# Nanobody substitutions against a Saccharothrix histidine kinase-like protein

The target, a histidine kinase-like protein from Saccharothrix: MYSERHPRDPARGHDTVVLVMEDHDCPPGPEVASWLRNRVDGRSDRDALRVGVVVGELLDNAWRHGGPPYVLELTTDAWTGTVTVRVRDHTPRHAARWRLGAGLLIVDGLVEQWGVVSAAANTTVWAKVRFDD

The starting nanobody, numbered sequentially along its chain: QVQLQESGGGLVQPGGSLRLSCAASGSTSSIILMGWYRQAPGKQRELVAAISSKGNTYYADSVKGRFTISRDNAKNTVYLQMNSLKPEDTAVYYCTARTVSDFEDYWGQGTQVTVSS

Structure prediction before any mutation:
Amino acid sequence: MYSERHPRDPARGHDTVVLVMEDHDCPPGPEVASWLRNRVDGRSDRDALRVGVVVGELLDNAWRHGGPPYVLELTTDAWTGTVTVRVRDHTPRHAARWRLGAGLLIVDGLVEQWGVVSAAANTTVWAKVRFDD
Amino acid sequence: QVQLQESGGGLVQPGGSLRLSCAASGSTSSIILMGWYRQAPGKQRELVAAISSKGNTYYADSVKGRFTISRDNAKNTVYLQMNSLKPEDTAVYYCTARTVSDFEDYWGQGTQVTVSS
């Protein structure tokens, strides 16, 4: 009897971890860095640094331009050797005029793919980091 | 290591134009962002324009529509075309680059731009 999940099953092909930040009073910092270190522990120093920079820039964008709760998601795809970083903020007004800021230009130069998904009550910025190894 | 060499600054009348150049050498394949900062006397250094390795750009609100950043990938050179110059644009302009390998900011020596009657 075959009990393993298929490759299209998220639990088999992907590993998603989530950090929810309910509070606007503190900019994202040491707690996020500690959480992130535990999730990139098996990566090269360079790949860990790249992920950390992407996370930092996306969170800073969310902090400056949106409101809590902030939701950070990391989805690792072992088959493609990638991690997708998603940061969602909760923007109470329409954010249809989103534009590329100075901080996100760093992400634009660092990753092959990134984008913005806007909804009525939230905005998600995502970026896909491909590991060198 | 990345070295940056700026050129093209000078004295110009209001409404005039200048083109700044910044040539990068060394470990240039690791550069993810190049750009221009400026610093006027008594003011903080401010980001004026930047361009990613993919060619996407950022401009400070104070220069939008007047300044254009571009790059020549074959020469590892970025340009800042500055049109409709105002006295408020008077500053030392610094080229900068950021690399993926060490996330260091590299800086040129600066070039003076003076907009005066």

All structures and changes in binding described here came from computation, not measurement.

## The surface around target G109 and L110

The first mutant was I32N/F103Y. In the starting binder, I32 in CDR1 lay against target G109 and L110, while F103 in CDR3 covered target L49, V53 and L110. With these substitutions, predicted binding dropped, and the starting design remained the running best. The mutant could not be placed reliably on the target. Both substitutions brought polar groups to a nonpolar surface, a plausible cost, though their effects could not be separated.

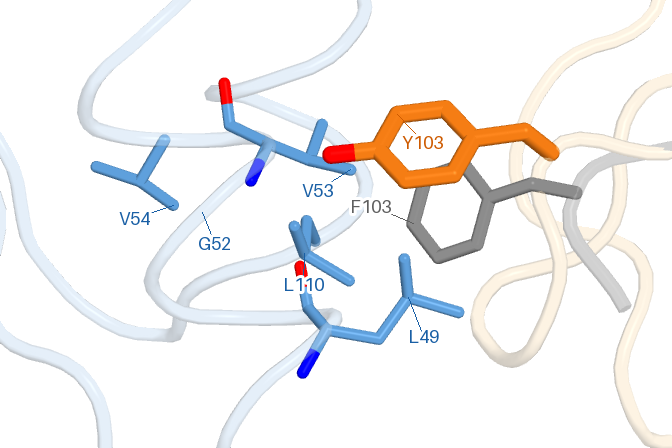
F103Y laid onto the earlier design's pose, with the old side chain gray, the new one orange and target residues, including L49, V53 and L110, blue. These views use one predicted model apiece and draw its polar contacts as dashes; the text goes by what most predictions agree on, which may be fewer bonds.

I32Y changed only the isoleucine beside target G109 and L110. In this mutant, the binder's modelled hold was weaker. No dependable pose emerged, but a tyrosine ring may have been too bulky for such a close approach to the target helix.

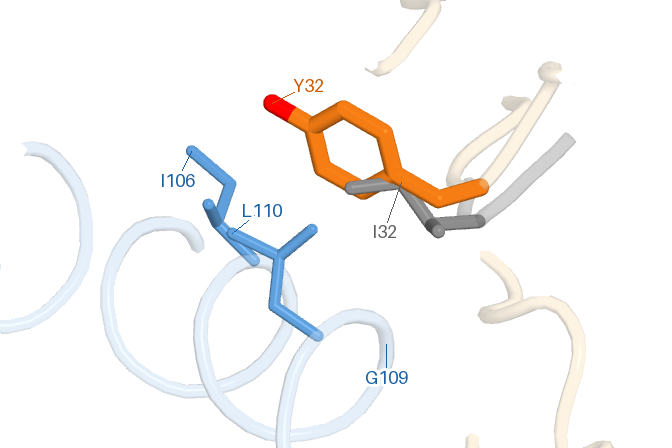
I32Y beside target I106, G109 and L110.

S53Y replaced a CDR2 serine that hydrogen-bonded to the backbone of target G109. It amounted to a predicted downgrade to binding. Its contacts were uncertain; perhaps the rigid ring held its hydroxyl too far out to preserve that bond.

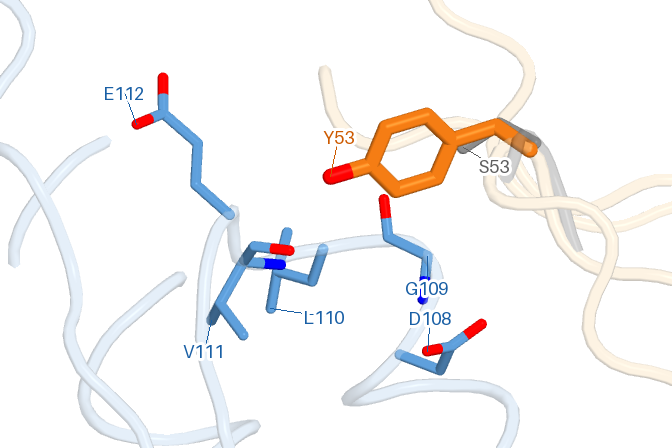
S53Y laid onto the earlier design's pose, near target D108 through E112.

## CDR2 and the target helix carrying D108

A50I/N56K altered binder A50, which only grazed target L105, and binder N56, which rested against target D108 and hydrogen-bonded to it. The pair was expected to weaken binding and was set aside. No trustworthy placement was found. Lysine near aspartate can look attractive, but it may have sacrificed a well-aligned hydrogen bond, or the isoleucine may have crowded the helix.

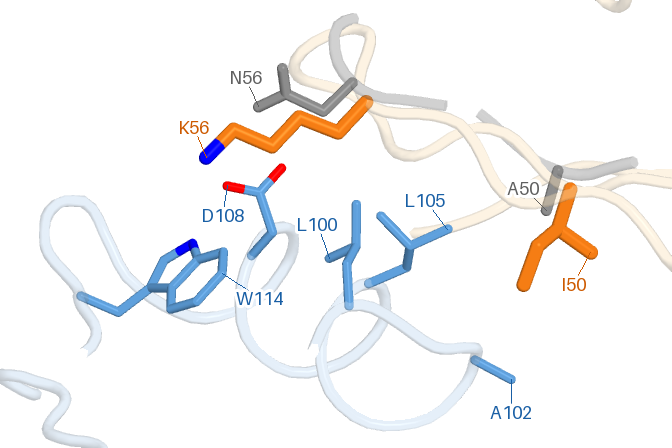
A50I/N56K with target residues including L100, L105 and D108.

S53R returned to the serine bonded to the backbone of target G109. This mutant gained predicted affinity and became the running best. R53 kept the hydrogen bond and also lay against G109. Nearby, binder K54 acquired a salt bridge to target D108, and binder N56 reached target L100. Glycine leaves the backbone exposed, and a flexible arginine could probably settle along it while still donating a hydrogen bond, something harder for tyrosine.

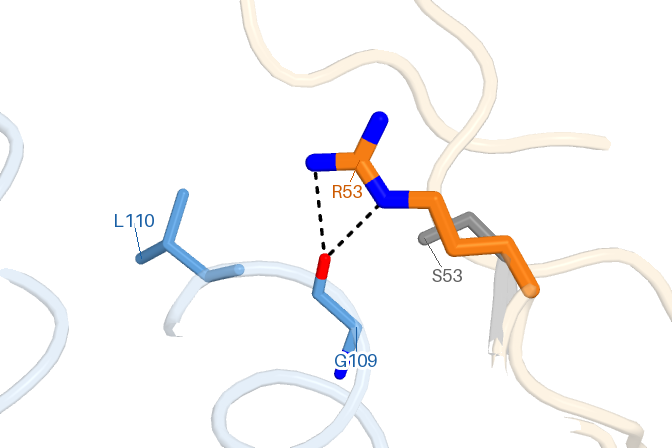
S53R beside target G109 and L110.

With R53 in place, S52E replaced a serine that touched target L105 and hydrogen-bonded to target D108. Computed binding fell sharply. The pose was unresolved, but the likely trouble was a longer, negatively charged side chain next to the aspartate, where a small hydrogen-bond donor had been.

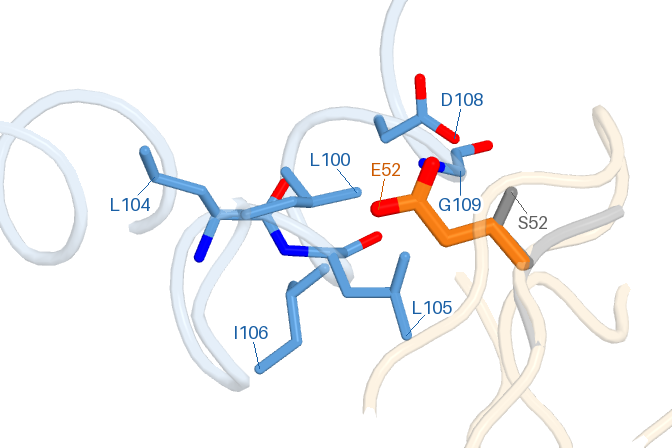
S52E laid onto the earlier design's pose, near target L105, D108 and G109.

## CDR3, CDR2 and the target's helical face

R98K changed a CDR3 arginine that made only glancing contact with target I106. The binder's predicted hold was stronger, and K98 joined R53 in the running best. The lysine packed against I106, although binder N56 lost its contact with target L100. Since the positive charge was conserved, shape was the likelier cause: lysine's slim hydrocarbon stem may have suited the isoleucine better than arginine with its broad, polar tip.

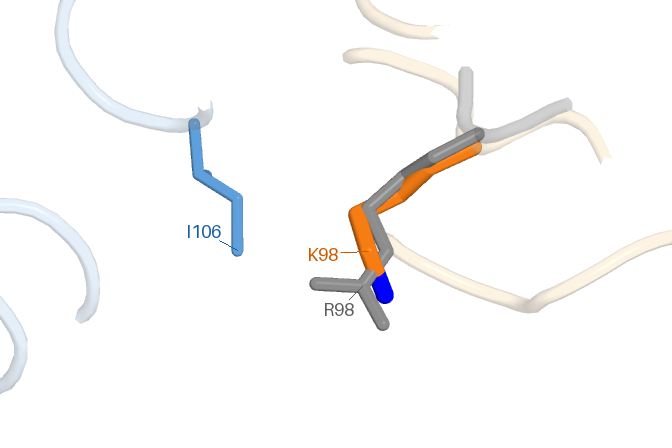
R98K beside target I106.

S52R/F103T replaced both the serine at target L105 and D108 and the phenylalanine over target L49, V53 and L110. This was a large downgrade to modelled binding, and it left no reliable pose to inspect. Threonine probably covered less of the hydrophobic patch. Taken with S52E, the result also suggested that binder position 52 had little room for a long side chain of either charge, though S52R was never tested alone.

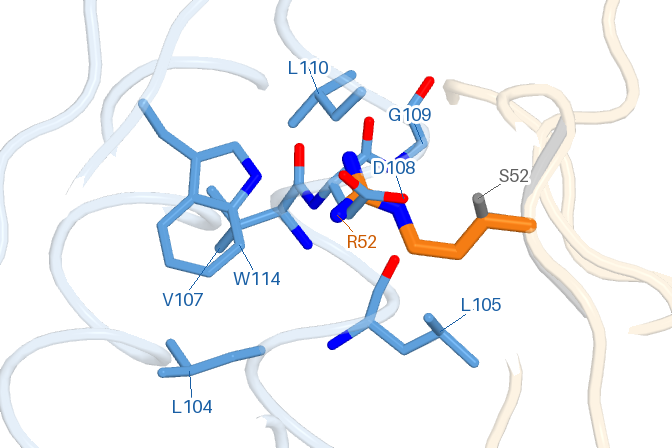
S52R laid onto the earlier design's pose, near target L105, D108 and G109.

V100T/F103Y added hydroxyl groups to CDR3, where V100 had leaned on target L110 and F103 on target L49, V53 and L110. The prediction was that the pair weakened binding. T100 merely brushed target R46, L49 and L110. Y103 kept target V53, met I106 and hydrogen-bonded to E57, but left L49 and L110. The new bond apparently did not repay the loss of nonpolar packing.

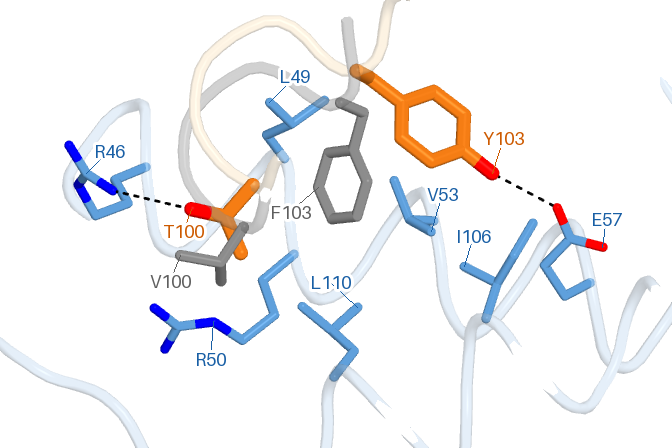
V100T/F103Y with target residues including L49, V53, E57, I106 and L110.

## The target stretch from L100 to E112

K54N/N56M changed the binder's polar grip on target D108. K54 had formed a salt bridge with it, hydrogen-bonded to the backbone of target D108, V111 and E112, and lain against D108 and E112. Binder N56 had also touched and hydrogen-bonded to D108. The mutant lost a great deal of predicted affinity and could not be positioned with confidence. Asparagine lacks lysine's reach and charge, and methionine has no side-chain donor, so the network probably came apart.

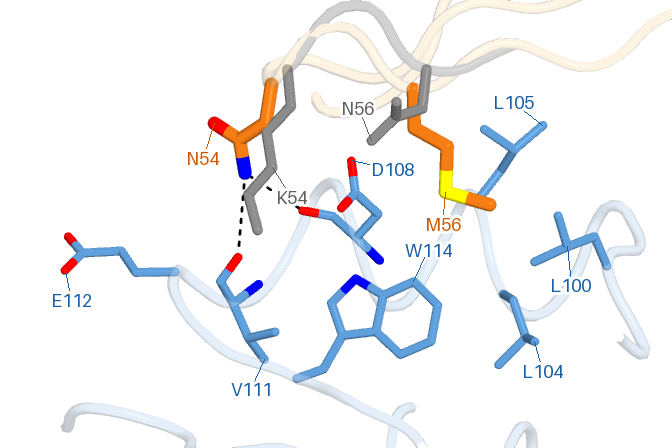
K54N/N56M with target residues including D108, V111 and E112.

L33V/Y58I replaced a CDR1 leucine touching target L105 and a CDR2 tyrosine lying over target G101 and A102. Predicted binding rose, and both substitutions entered the running best. V33 now met target I106 as well as L105, while I58 kept the tyrosine's contacts and added target L100 and L105. The smaller, branched side chains seemed to fit this nonpolar surface more closely, though neither could be credited alone.

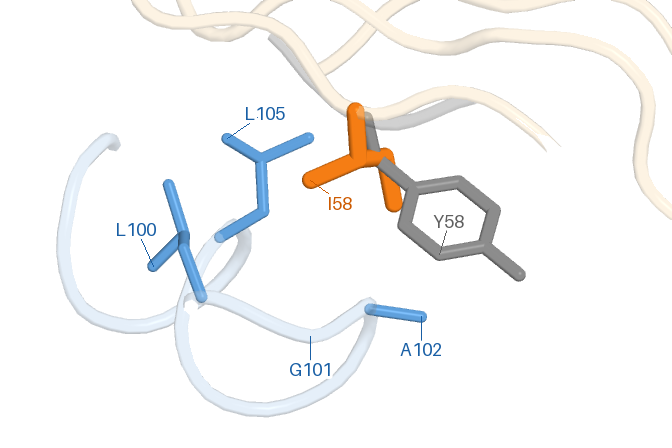
Y58I beside target L100, G101, A102 and L105.

I32H revisited the isoleucine against target G109 and L110. The binder's computed hold was much weaker, and no convincing pose was obtained. Histidine, like asparagine and tyrosine before it, is more polar than isoleucine and differently shaped, which suggested that this spot preferred a compact aliphatic side chain.

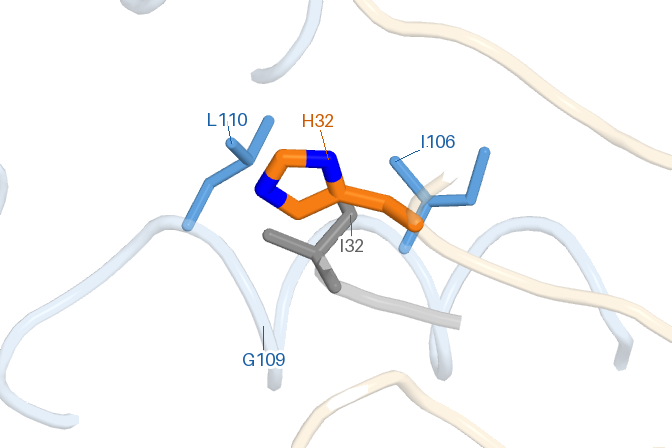
I32H beside target I106, G109 and L110.

## Around target I106, G109 and D108

K98Q/S101Y altered CDR3, where K98 rested on target I106 and S101 scarcely reached target L49. It came out as a major downgrade to predicted binding. Yet Q98 still touched I106, and Y101 settled against target R46, so the contacts did not explain the loss. Either the missing charge or the added bulk could have contributed.

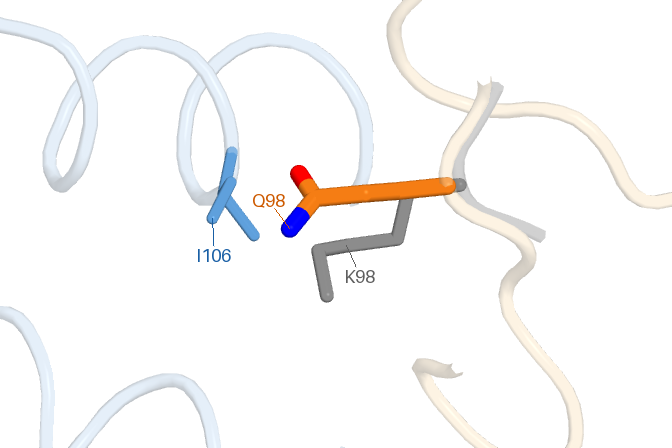
K98Q beside target I106.

R53I/K98V replaced the arginine that lay on target G109 and bonded to its backbone, along with the lysine on target I106. The expectation from modelling was weaker binding. I53 still touched G109 but had no hydrogen bond, and V98 made no lasting contact with the target. Greater hydrophobicity probably could not make up for a lost donor and a shorter reach.

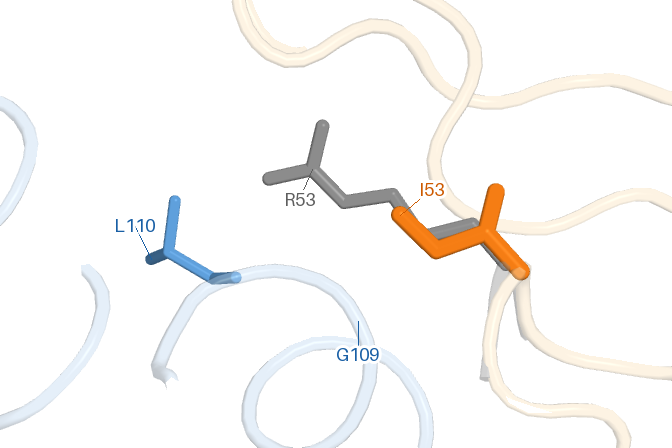
R53I beside target G109 and L110.

K54Y changed only the lysine that paired with target D108 and bonded to the backbone of target D108, V111 and E112. This mutant lost much of its predicted affinity. Y54 lay against target D108 and G109 without the salt bridge or hydrogen bonds, suggesting that ring packing was a poor replacement for those polar interactions.

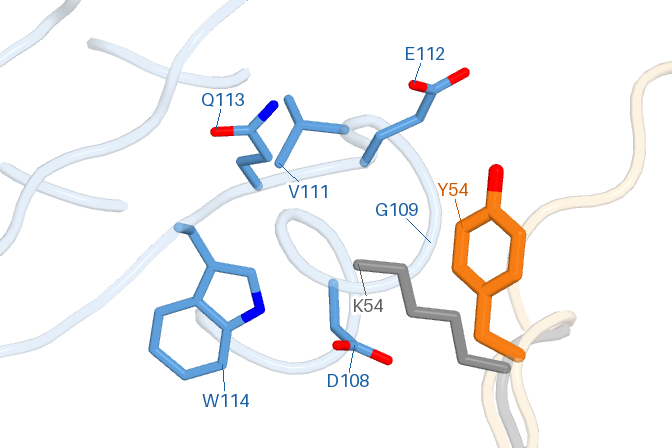
K54Y with target residues including D108, G109, V111 and E112.

## The whole interface

The best design overall carried L33V/S53R/Y58I/R98K. It was predicted to bind far better than the starting nanobody, with moderate confidence in its modelled interface.

Its sequence: QVQLQESGGGLVQPGGSLRLSCAASGSTSSIIVMGWYRQAPGKQRELVAAISRKGNTIYADSVKGRFTISRDNAKNTVYLQMNSLKPEDTAVYYCTAKTVSDFEDYWGQGTQVTVSS

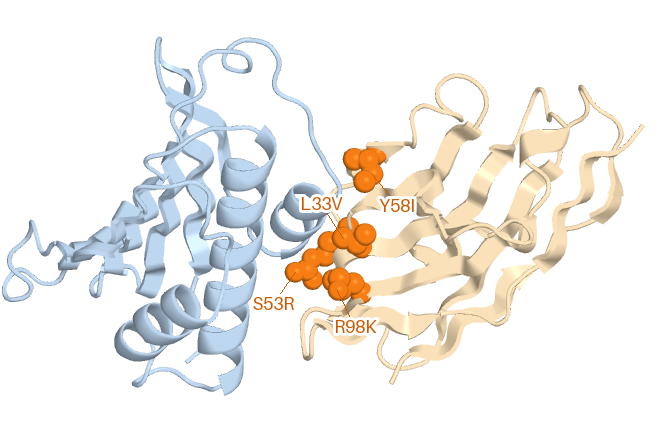
The final complex, with the target pale blue, the binder pale orange and side chains that differ from the start as orange spheres.

The predictions favored a polar grip on target D108 and the neighboring backbone. On the binder, this meant a small hydrogen-bond donor at 52, arginine at 53 against target G109, and lysine at 54 for the salt bridge and backbone bonds. Asparagine at 56 completed the grip, though it was only ever changed alongside another residue.

Around that grip, they favored closely fitting nonpolar side chains: isoleucine at binder position 32 over target G109 and L110, and valine at 33 together with isoleucine at 58 along target L100 to I106. In CDR3, they favored lysine at 98 against target I106, valine at 100 on target L110, and phenylalanine at 103 on target L49 and V53.

They argued against long, charged residues at binder position 52, tyrosine at 53 or 54, and polar or aromatic replacements at 32. On the evidence of paired substitutions only, they also discouraged hydroxyl-bearing side chains at 100 and 103, even when a new hydrogen bond resulted.